The binder, a nanobody, covered a helix and the neighboring strands of a DUF5348 domain-containing protein from Nocardiopsis. This surface combined exposed aromatic and aliphatic side chains with several charged ones.

Target sequence: MTGTLITKKSDIPASGRLGVWQGGEFSWYPHDAHEGYYYCQILGDGGDVVWRTTFDGRFLRELIMWKVERGLFRRRCEPLHTTQQVTRDR

Starting nanobody: QVKLEESGGGLVQAGRSLRLSCAASEHFFSLDVMGWFRQAPGKERESVAVIPTDPGRTSYADSVKGRFTISRDNAKKTLYLQMNSLKPEDTAVYYCAAVSADFFGSASWGQGTQVTVSS

Predicted structure:
């Protein structure tokens, strides 16, 4: 169990993944050209990217907190990708 | 997609007030997060005030706390930003934005309205 429990805005890491209530996943990571901005996306249950955008960090943190507080996102934030663990699954 | 249009910007003297409005093309009552953003010349666009659909959880940038108030009128499908005690550093293009209630909608942005505060 490597995730961070999000209870306040300062718990939100610079990148991560949160489960979505009805399935799928919200993820974000720093923009490669615009400091303080983040690529954000939602993956559906099938793994398809269904939504992608860019937000500044203040709005992103408020969005995440609102969705977590309303139970629309799970509180446990996993690392964006645990590539070191992929081969272990098989 | 919700279409958003800002209005109410202009040139004002420091210490005066403006109220910005953001009209929406359709209802935005669901679990949306809405906000006002601004971009000053030579700077990145920053969030100024954020309001979720639950009215109890507004949030403000430190530089505007106590001076700016975000509010929404659901019947009029309008988001407001009341800007009091304006300072020259508040000069920027102001945008409203909304994230749709479902997880498959994207963010919507207005065109922006210029606010210029002279000293």
């Amino acid at each position: 169990m490597t995730g961070t429990l999000i209870t306040k805005k300062s718990d939100i890491p610079a990148s991560g993944r949160l489960g979505v209530w009805q399935g799928g996943e919200f993820s974000w990571y720093p923009h490669d050209a615009h400091e303080g901005y983040y690529y954000c996306q939602i993956l559906g249950d099938g793994g398809d990217v269904v939504w992608r955008t860019t937000f500044d960090g203040r709005f992103l943190r408020e969005l995440i907190m609102w969705k977590v507080e309303r139970g629309l996102f799970r509180r446990r934030c996993e690392p964006l990708h645990t590539t070191q663990q992929v081969t272990r699954d098989r | 997609q919700v279409k958003l249009e800002e209005s109410g910007g202009g040139l004002v003297q420091a210490g005066r007030s403006l109220r910005l409005s953001c009209a929406a093309s359709e209802h935005f009552f669901s679990l949306d997060v809405m906000g006002w953003f601004r971009q000053a010349p030579g700077k990145e666009r920053e969030s100024v005030a954020v309001i979720p659909t639950d009215p109890g959880r507004t949030s403000y940038a430190d530089s505007v706390k106590g001076r700016f108030t975000i509010s929404r009128d659901n019947a009029k499908k309008t988001l407001y930003l009341q800007m009091n005690s304006l300072k020259p550093e508040d000069t920027a293009v102001y945008y409203c934005a909304a994230v749709s209630a479902d997880f498959f909608g994207s963010a919507s942005w207005g065109q922006g309205t210029q606010v210029t505060v002279s000293s």

Residues are numbered sequentially along each chain, not by an antibody scheme, and all mutations are in the binder. Initially, CDR1, CDR2 and part of the framework lay against the target's helix around Phe59 and Trp66, while CDR3 reached its strands at Val20, Val50 and Trp51. All structures and effects on binding were computed, and none has been tested experimentally.

## Candidate 1

T53L + S59R + F103T, spanning CDR2 and CDR3, gave a large predicted loss. Binder Ser59 had hydrogen-bonded to target Glu62, Phe103 had packed against target Val20, and Thr53 had only grazed target Trp66. No reliable binding pose emerged, so the responsible mutation could not be identified.

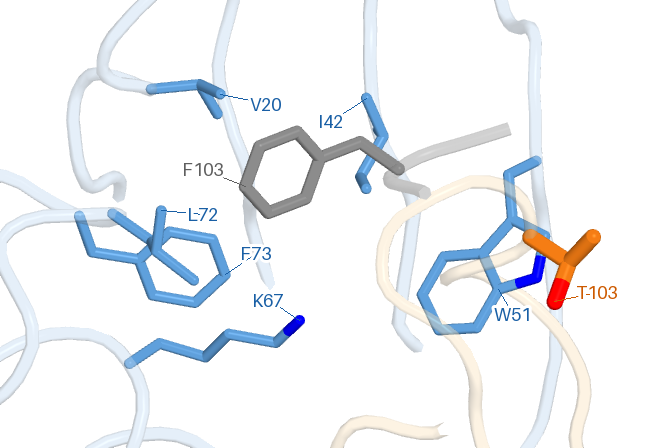
F103T overlaid on the parent pose near target Val20, Trp51 and Leu72, with the old side chain gray, the new one orange and target residues blue. Here and below, any dashes link polar atoms that lie close in one sampled model; the text counts only contacts that most of the models share.

## Candidate 2

G105Y in CDR3 left predicted binding about the same. The glycine had brushed target Trp51, and the tyrosine found no lasting partner. Some packing was lost elsewhere, including that of binder Phe104 on target Val50. The starting design remained the parent sequence.

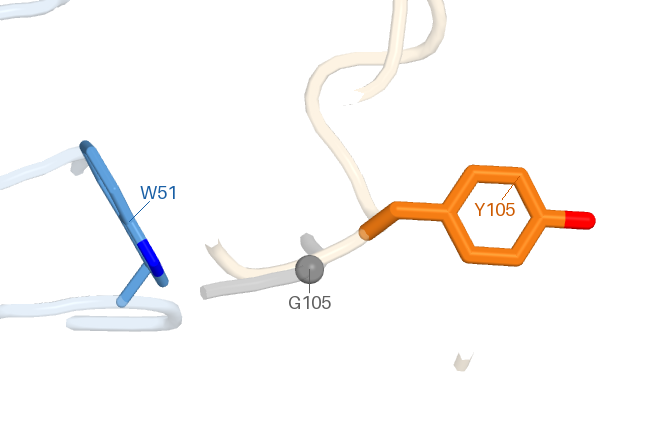
G105Y beside target Trp51.

## Candidate 3

D32N + V33G + D54E, in CDR1 and CDR2, was strongly disfavored by the calculation. Binder Val33 had rested on target Phe59, Leu63 and Trp66, with Asp54 and, marginally, Asp32 also meeting Trp66. Glycine would remove that nonpolar cover from the helix, a plausible cause, but the complex could not be modeled with confidence.

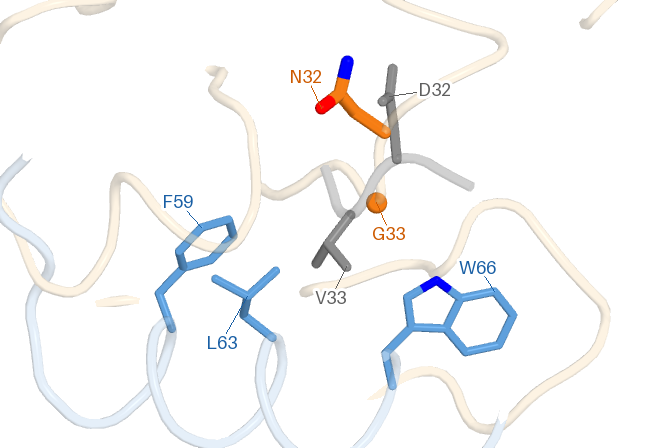
D32N and V33G overlaid on the parent pose with target Phe59, Leu63 and Trp66.

## Candidate 4

For L31F + D32L + F104V, predicted binding was much weaker. The two CDR1 residues had made little contact, whereas Phe104 in CDR3 had packed against target Val50. Without a dependable pose, the effects of a more hydrophobic CDR1 and a smaller residue 104 could not be separated.

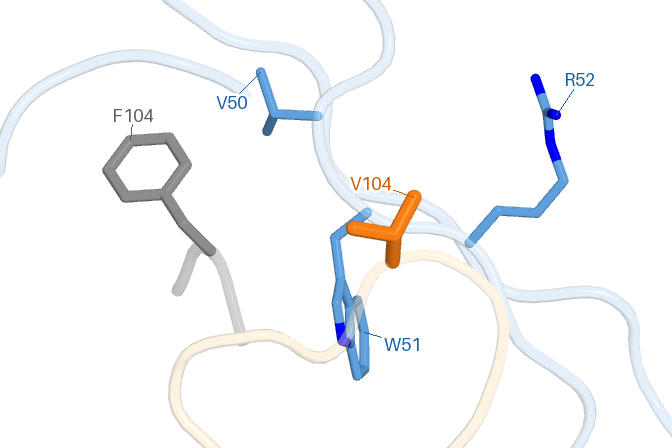
F104V overlaid on the parent pose near target Val50, Trp51 and Arg52.

## Candidate 5

V50I + R57P + F103P produced a predicted gain. In CDR2, the longer Ile50 extended valine's contact with target Phe59 to Arg58 and Glu62, while Pro57 gave up a salt bridge to target Glu69. In CDR3, Pro103 left target Val20 for Trp21 and Leu72. Binder Phe104 now reached target Val20 and Gly24, and the backbone of binder Asp102 hydrogen-bonded to target Lys67.

Fuller packing and a stiffer loop may have outweighed the lost salt bridge, although no mutation was tested alone. All three entered the parent sequence.

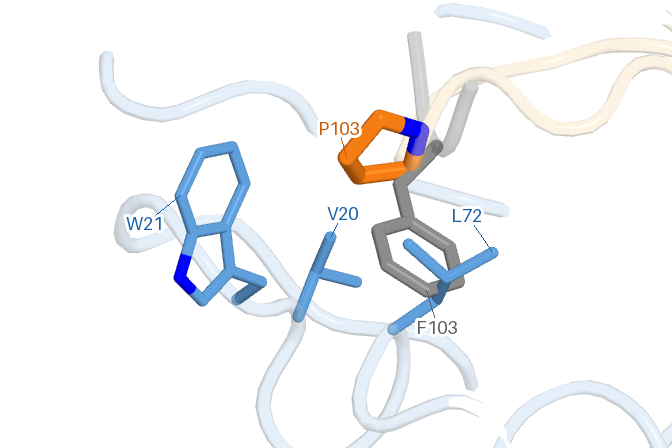
F103P with target Val20, Trp21 and Leu72, the old binder overlaid on the new pose.

## Candidate 6

The predicted effect of I50V + D54G + A101G was negative. In CDR2, Val50 no longer reached target Arg58, and Gly54 lost the aspartate's salt bridge to target Arg70. CDR3 position 101 remained at the fringe of target Lys67 and Leu72. Either CDR2 change could account for the decline.

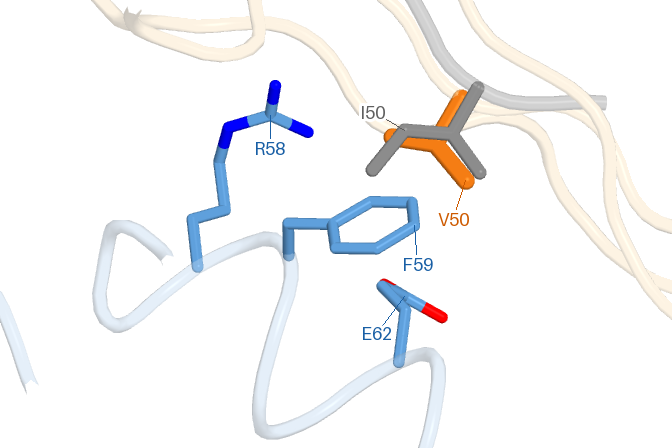
I50V with target Arg58, Phe59 and Glu62.

## Candidate 7

With F104R in CDR3, predicted affinity was essentially unchanged. The phenylalanine had packed against target Val20, Gly24, Gly44 and Val50. Arginine instead lay on target Ile42, hydrogen-bonded to the Gly23 backbone and formed a salt bridge with Asp45, keeping its own backbone bond to target Trp51. Polar contacts apparently compensated for nonpolar ones, and the mutation was not retained.

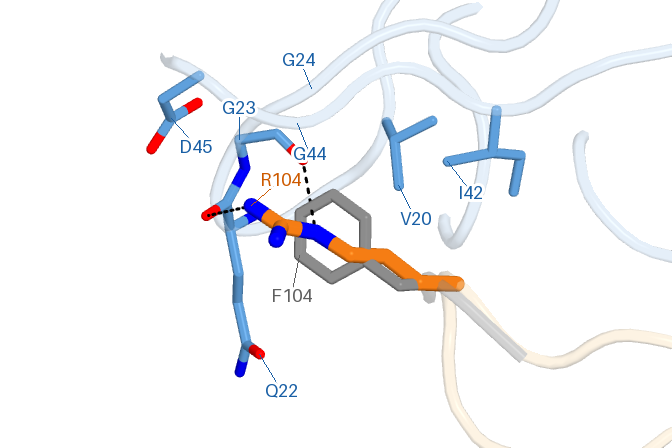
F104R among target Val20, Gly23, Ile42 and Asp45.

## Candidate 8

V33M + S100K + D102T was favored by the calculation. In CDR1, Val33 had touched only target Phe59 in this parent, whereas the long, flexible methionine also covered Glu62, Leu63 and Trp66. In CDR3, Thr102 kept a backbone hydrogen bond to target Lys67, but Lys100 lost one, and binder Gly105 lost its bond to target Trp51.

Broader coverage of the helix was a likely, though unisolated, explanation. This candidate became the parent sequence.

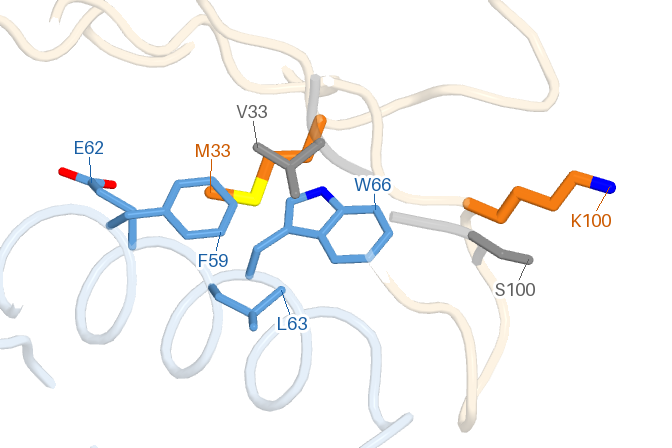
V33M and S100K with target Phe59, Glu62, Leu63 and Trp66.

## Candidate 9

T102K + F104G + G105P, all in CDR3, was expected to reduce affinity sharply. Positions 102 and 105 lost their backbone bonds to target Lys67, and Gly104 gave up the phenylalanine's packing and its backbone bond to target Trp51. Pro105 packed against that tryptophan, but binder Pro103 left target Trp21 and Leu72, suggesting that the loop as a whole was displaced.

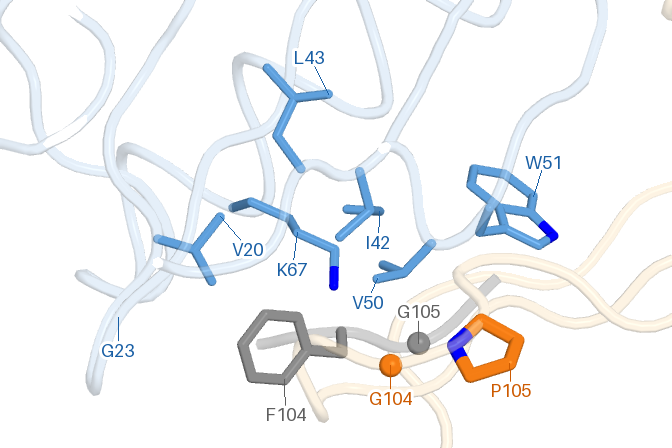
F104G and G105P near target Val20, Ile42, Trp51 and Lys67.

## Candidate 10

T102K alone caused a large predicted loss. The lysine merely skimmed target Gln22, and the backbone bond to target Lys67 disappeared. Binder Pro103 and Phe104 lost contacts with target Trp21 and Trp51, respectively, despite some new packing elsewhere. A long, positive side chain near target Lys67 may have unsettled CDR3, and could also explain much of the preceding result.

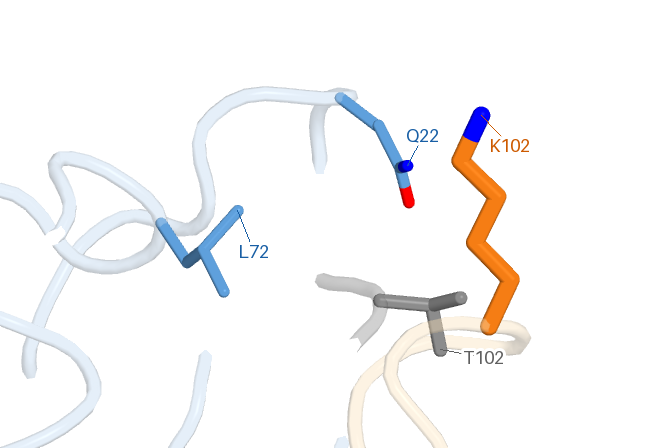
T102K with target Gln22 and Leu72.

## Candidate 11

The calculation heavily disfavored D54S + S59D + G105L. In CDR2, serine could not reproduce Asp54's salt bridge to target Arg70, and Asp59 would place a negative charge beside target Glu62. CDR3 Gly105 had bonded to target Lys67 through its backbone. No credible pose was obtained, leaving these explanations tentative.

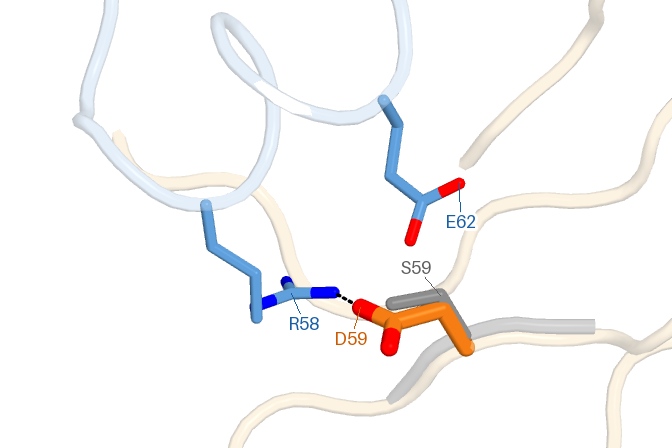
S59D with target Arg58 and Glu62.

## Candidate 12

A101M in CDR3 weakened predicted binding. Alanine had packed against target Trp66, whereas methionine lay among target Phe26, Trp51, Phe55 and Leu63. This hydrophobic setting should suit methionine, so the contacts did not explain the loss.

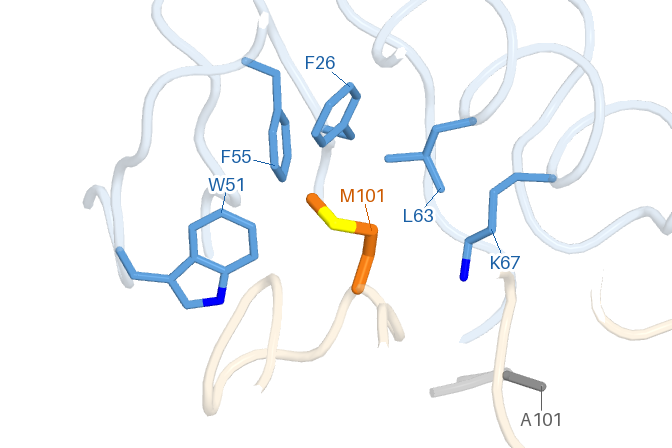
A101M with target Phe26, Trp51, Phe55 and Leu63, the old binder overlaid on the new pose.

## Candidate 13

I50L + T53I + T102V had a strongly negative predicted effect. In CDR2, Leu50 kept isoleucine's contacts with target Phe59 and Glu62, but Ile53 lost threonine's contact with target Trp66. In CDR3, the backbone bonds from position 102 to target Lys67 and from Phe104 to target Trp51 both disappeared. Valine resembles threonine in shape, so the missing hydroxyl may have mattered, though this was not tested separately.

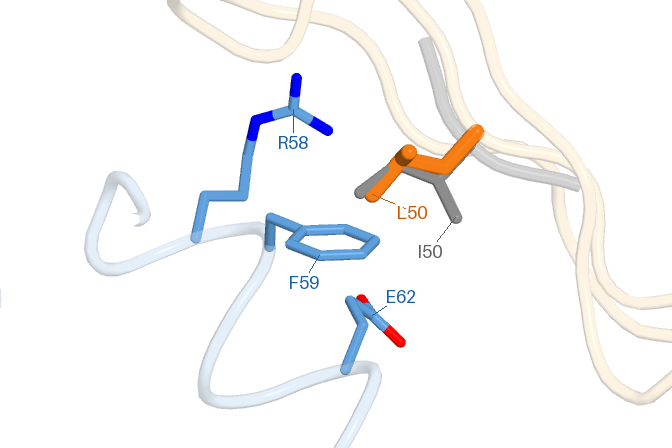
I50L with target Arg58, Phe59 and Glu62.

## Candidate 14

Predicted binding fell steeply with T102F + P103F + S106W. These CDR3 positions had supplied a backbone bond to target Lys67 and packing against target Trp21, Leu72 and Trp51. The bulky rings may have crowded the loop, but no trustworthy pose was available to show this.

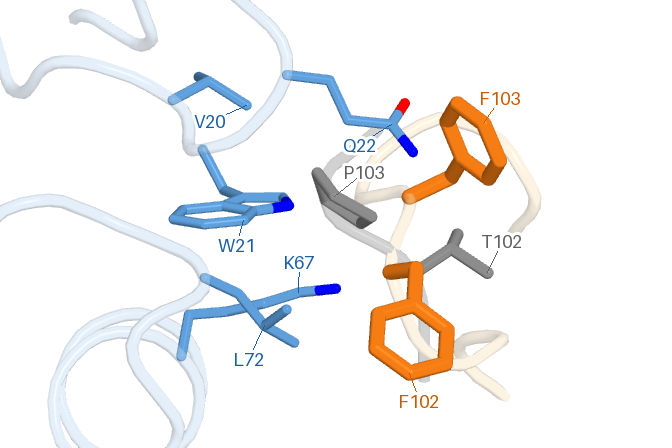
T102F and P103F near target Trp21, Lys67 and Leu72.

## Candidate 15

V99A + P103I + S106A, also in CDR3, led to a large predicted loss. Binder Val99 had packed against target Leu63, Pro103 against Trp21 and Leu72, and Ser106 against Trp51. The mutations trimmed side chains and removed proline's backbone restraint, but the pose was too uncertain to assign a cause.

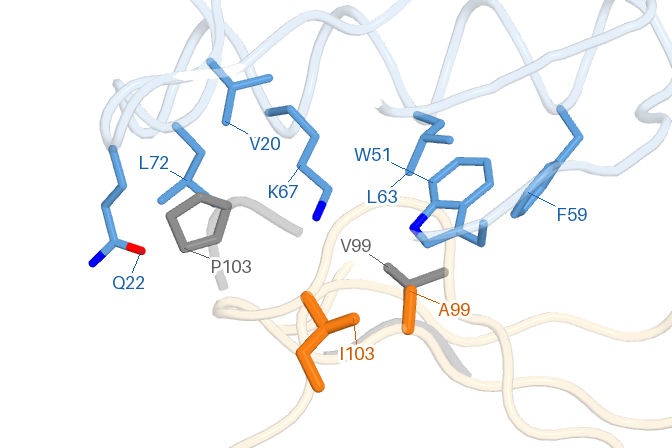
V99A and P103I overlaid on the parent pose with target Trp51, Leu63 and Leu72.

## Candidate 16

S59Y in CDR2 was expected to reduce affinity greatly. Serine had bonded to target Arg58 through both backbone and side chain and had packed against target Glu62. Tyrosine lay on target Phe55 and Phe59 instead, while framework Ser47 also lost its bonds to target Arg58, and binder Asp32 left target Trp66. The ring apparently disrupted a polar network that suited a small residue.

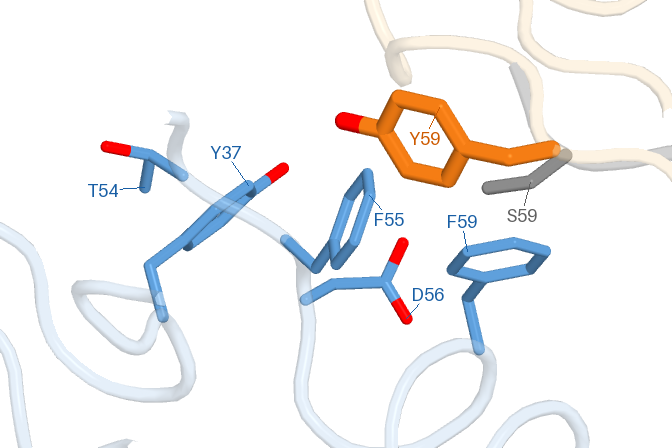
S59Y with target Phe55, Asp56 and Phe59, the old binder overlaid on the new pose.

## Candidate 17

For T53V + V99I + T102I, the predicted effect was strongly negative. CDR2 Thr53 had contacted target Trp66, while CDR3 Val99 and Thr102 had met target Leu63 and Lys67. No pose could be assigned with confidence. As in candidate 13, both threonines had become nonpolar, so their roles remained entangled.

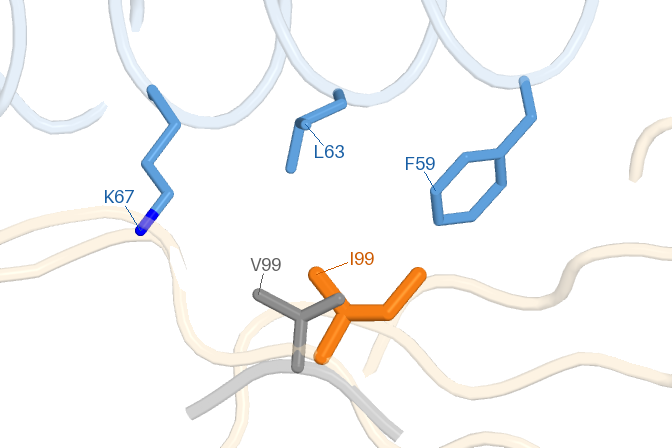
V99I overlaid on the parent pose with target Phe59, Leu63 and Lys67.

## Candidate 18

F104R, applied to the parent from candidate 8, gave a large predicted gain. The CDR3 phenylalanine had packed against target Val20, Ile42, Gly44 and Val50 and bonded to Trp51 through its backbone, yet arginine made no persistent contact. The pose shifted, bringing binder Ser47, Ile50 and Val99 against target Phe59, Arg58 and Phe55, respectively. Binder Thr102 lost its bond to target Lys67, and Pro103 left target Trp21 and Leu72.

The benefit therefore seemed indirect, with arginine perhaps tolerating solvent better and letting the binder settle differently. Since the same mutation was neutral in candidate 7, its value evidently depended on the surrounding sequence. It was kept in the parent sequence.

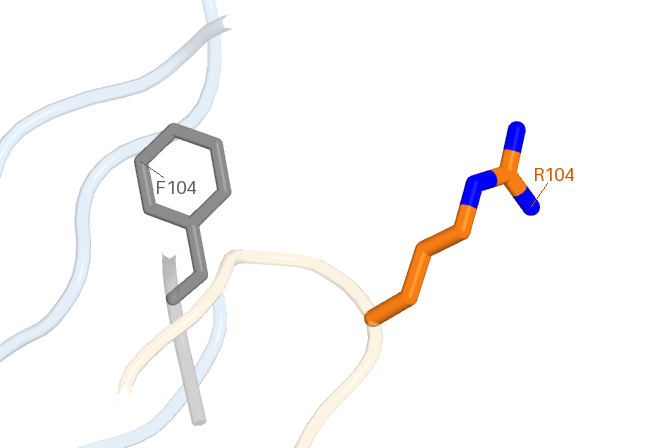
F104R with the old binder overlaid on the new pose and no target residue close enough to be drawn.

## Candidate 19

I50L + D54N + G105L was predicted to bind far more weakly. In CDR2, Leu50 kept the same partners, but neutral Asn54 lost the salt bridge to target Arg70 and the packing on target Trp66. In CDR3, Leu105 traded a backbone bond to target Trp51 for a hydrophobic patch that included target Phe55 and Leu63.

Binder Val99 lost target Phe55 and Phe59, perhaps displaced by the leucine. New bonds from binder Asp32 to target Arg70 and from Thr102 to target Lys67 apparently did not compensate.

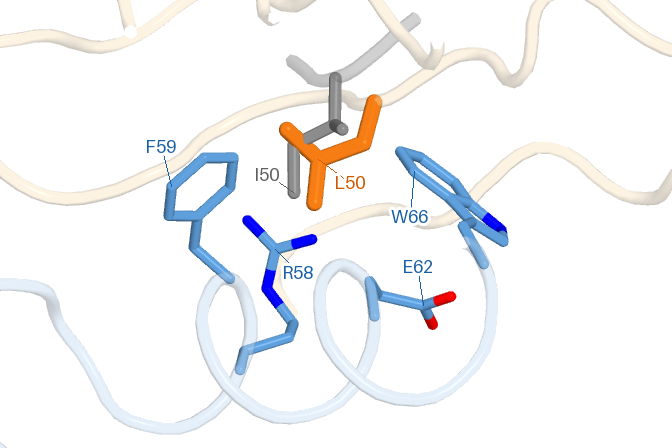
I50L with target Arg58, Phe59, Glu62 and Trp66.

## Final design and target preferences

Candidate 18 was the best design overall, combining V33M + V50I + R57P + S100K + D102T + F103P + F104R. Its interface was modeled with confidence, and its predicted binding was much stronger than that of the starting nanobody.

Final sequence: QVKLEESGGGLVQAGRSLRLSCAASEHFFSLDMMGWFRQAPGKERESVAIIPTDPGPTSYADSVKGRFTISRDNAKKTLYLQMNSLKPEDTAVYYCAAVKATPRGSASWGQGTQVTVSS

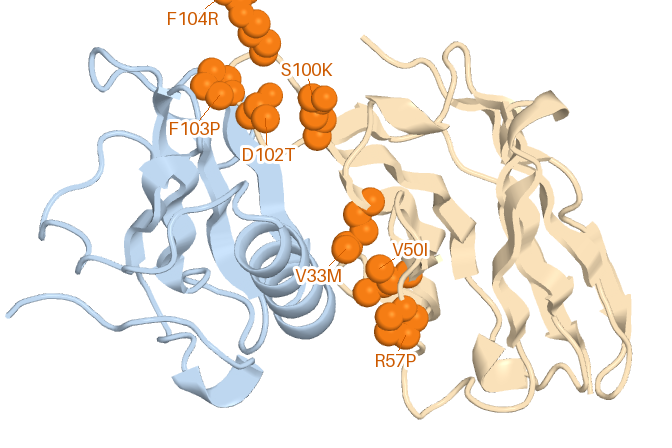
The final complex, with the target pale blue, the binder pale orange and side chains that differ from the start shown as orange spheres.

The predictions favored nonpolar coverage of the target's helix at Phe59, Leu63 and Trp66, provided by binder Met33, Ile50, Pro52 and Val99 together with framework Phe37. Polar contacts flanked this core. Binder Ser47 and Ser59 hydrogen-bonded to target Arg58, while the acidic Asp32 and Asp54 paired with target Lys67 and Arg70. Every candidate that replaced Asp54 was disfavored, although each carried other mutations.

Along the target's strands, the favored CDR3 had compact residues. The backbones of Thr102 and Gly105 bonded to target Trp51, Pro103 packed against target Ile42, and Ala101 met target Lys67 and Phe73. Arginine was preferred at binder position 104 in the final background, without a contact of its own.

The calculations argued most directly against tyrosine at binder position 59, methionine at 101 and lysine at 102. Added hydrophobic bulk was not favored when it came at the expense of the hydrogen bonds and salt bridges around the helix.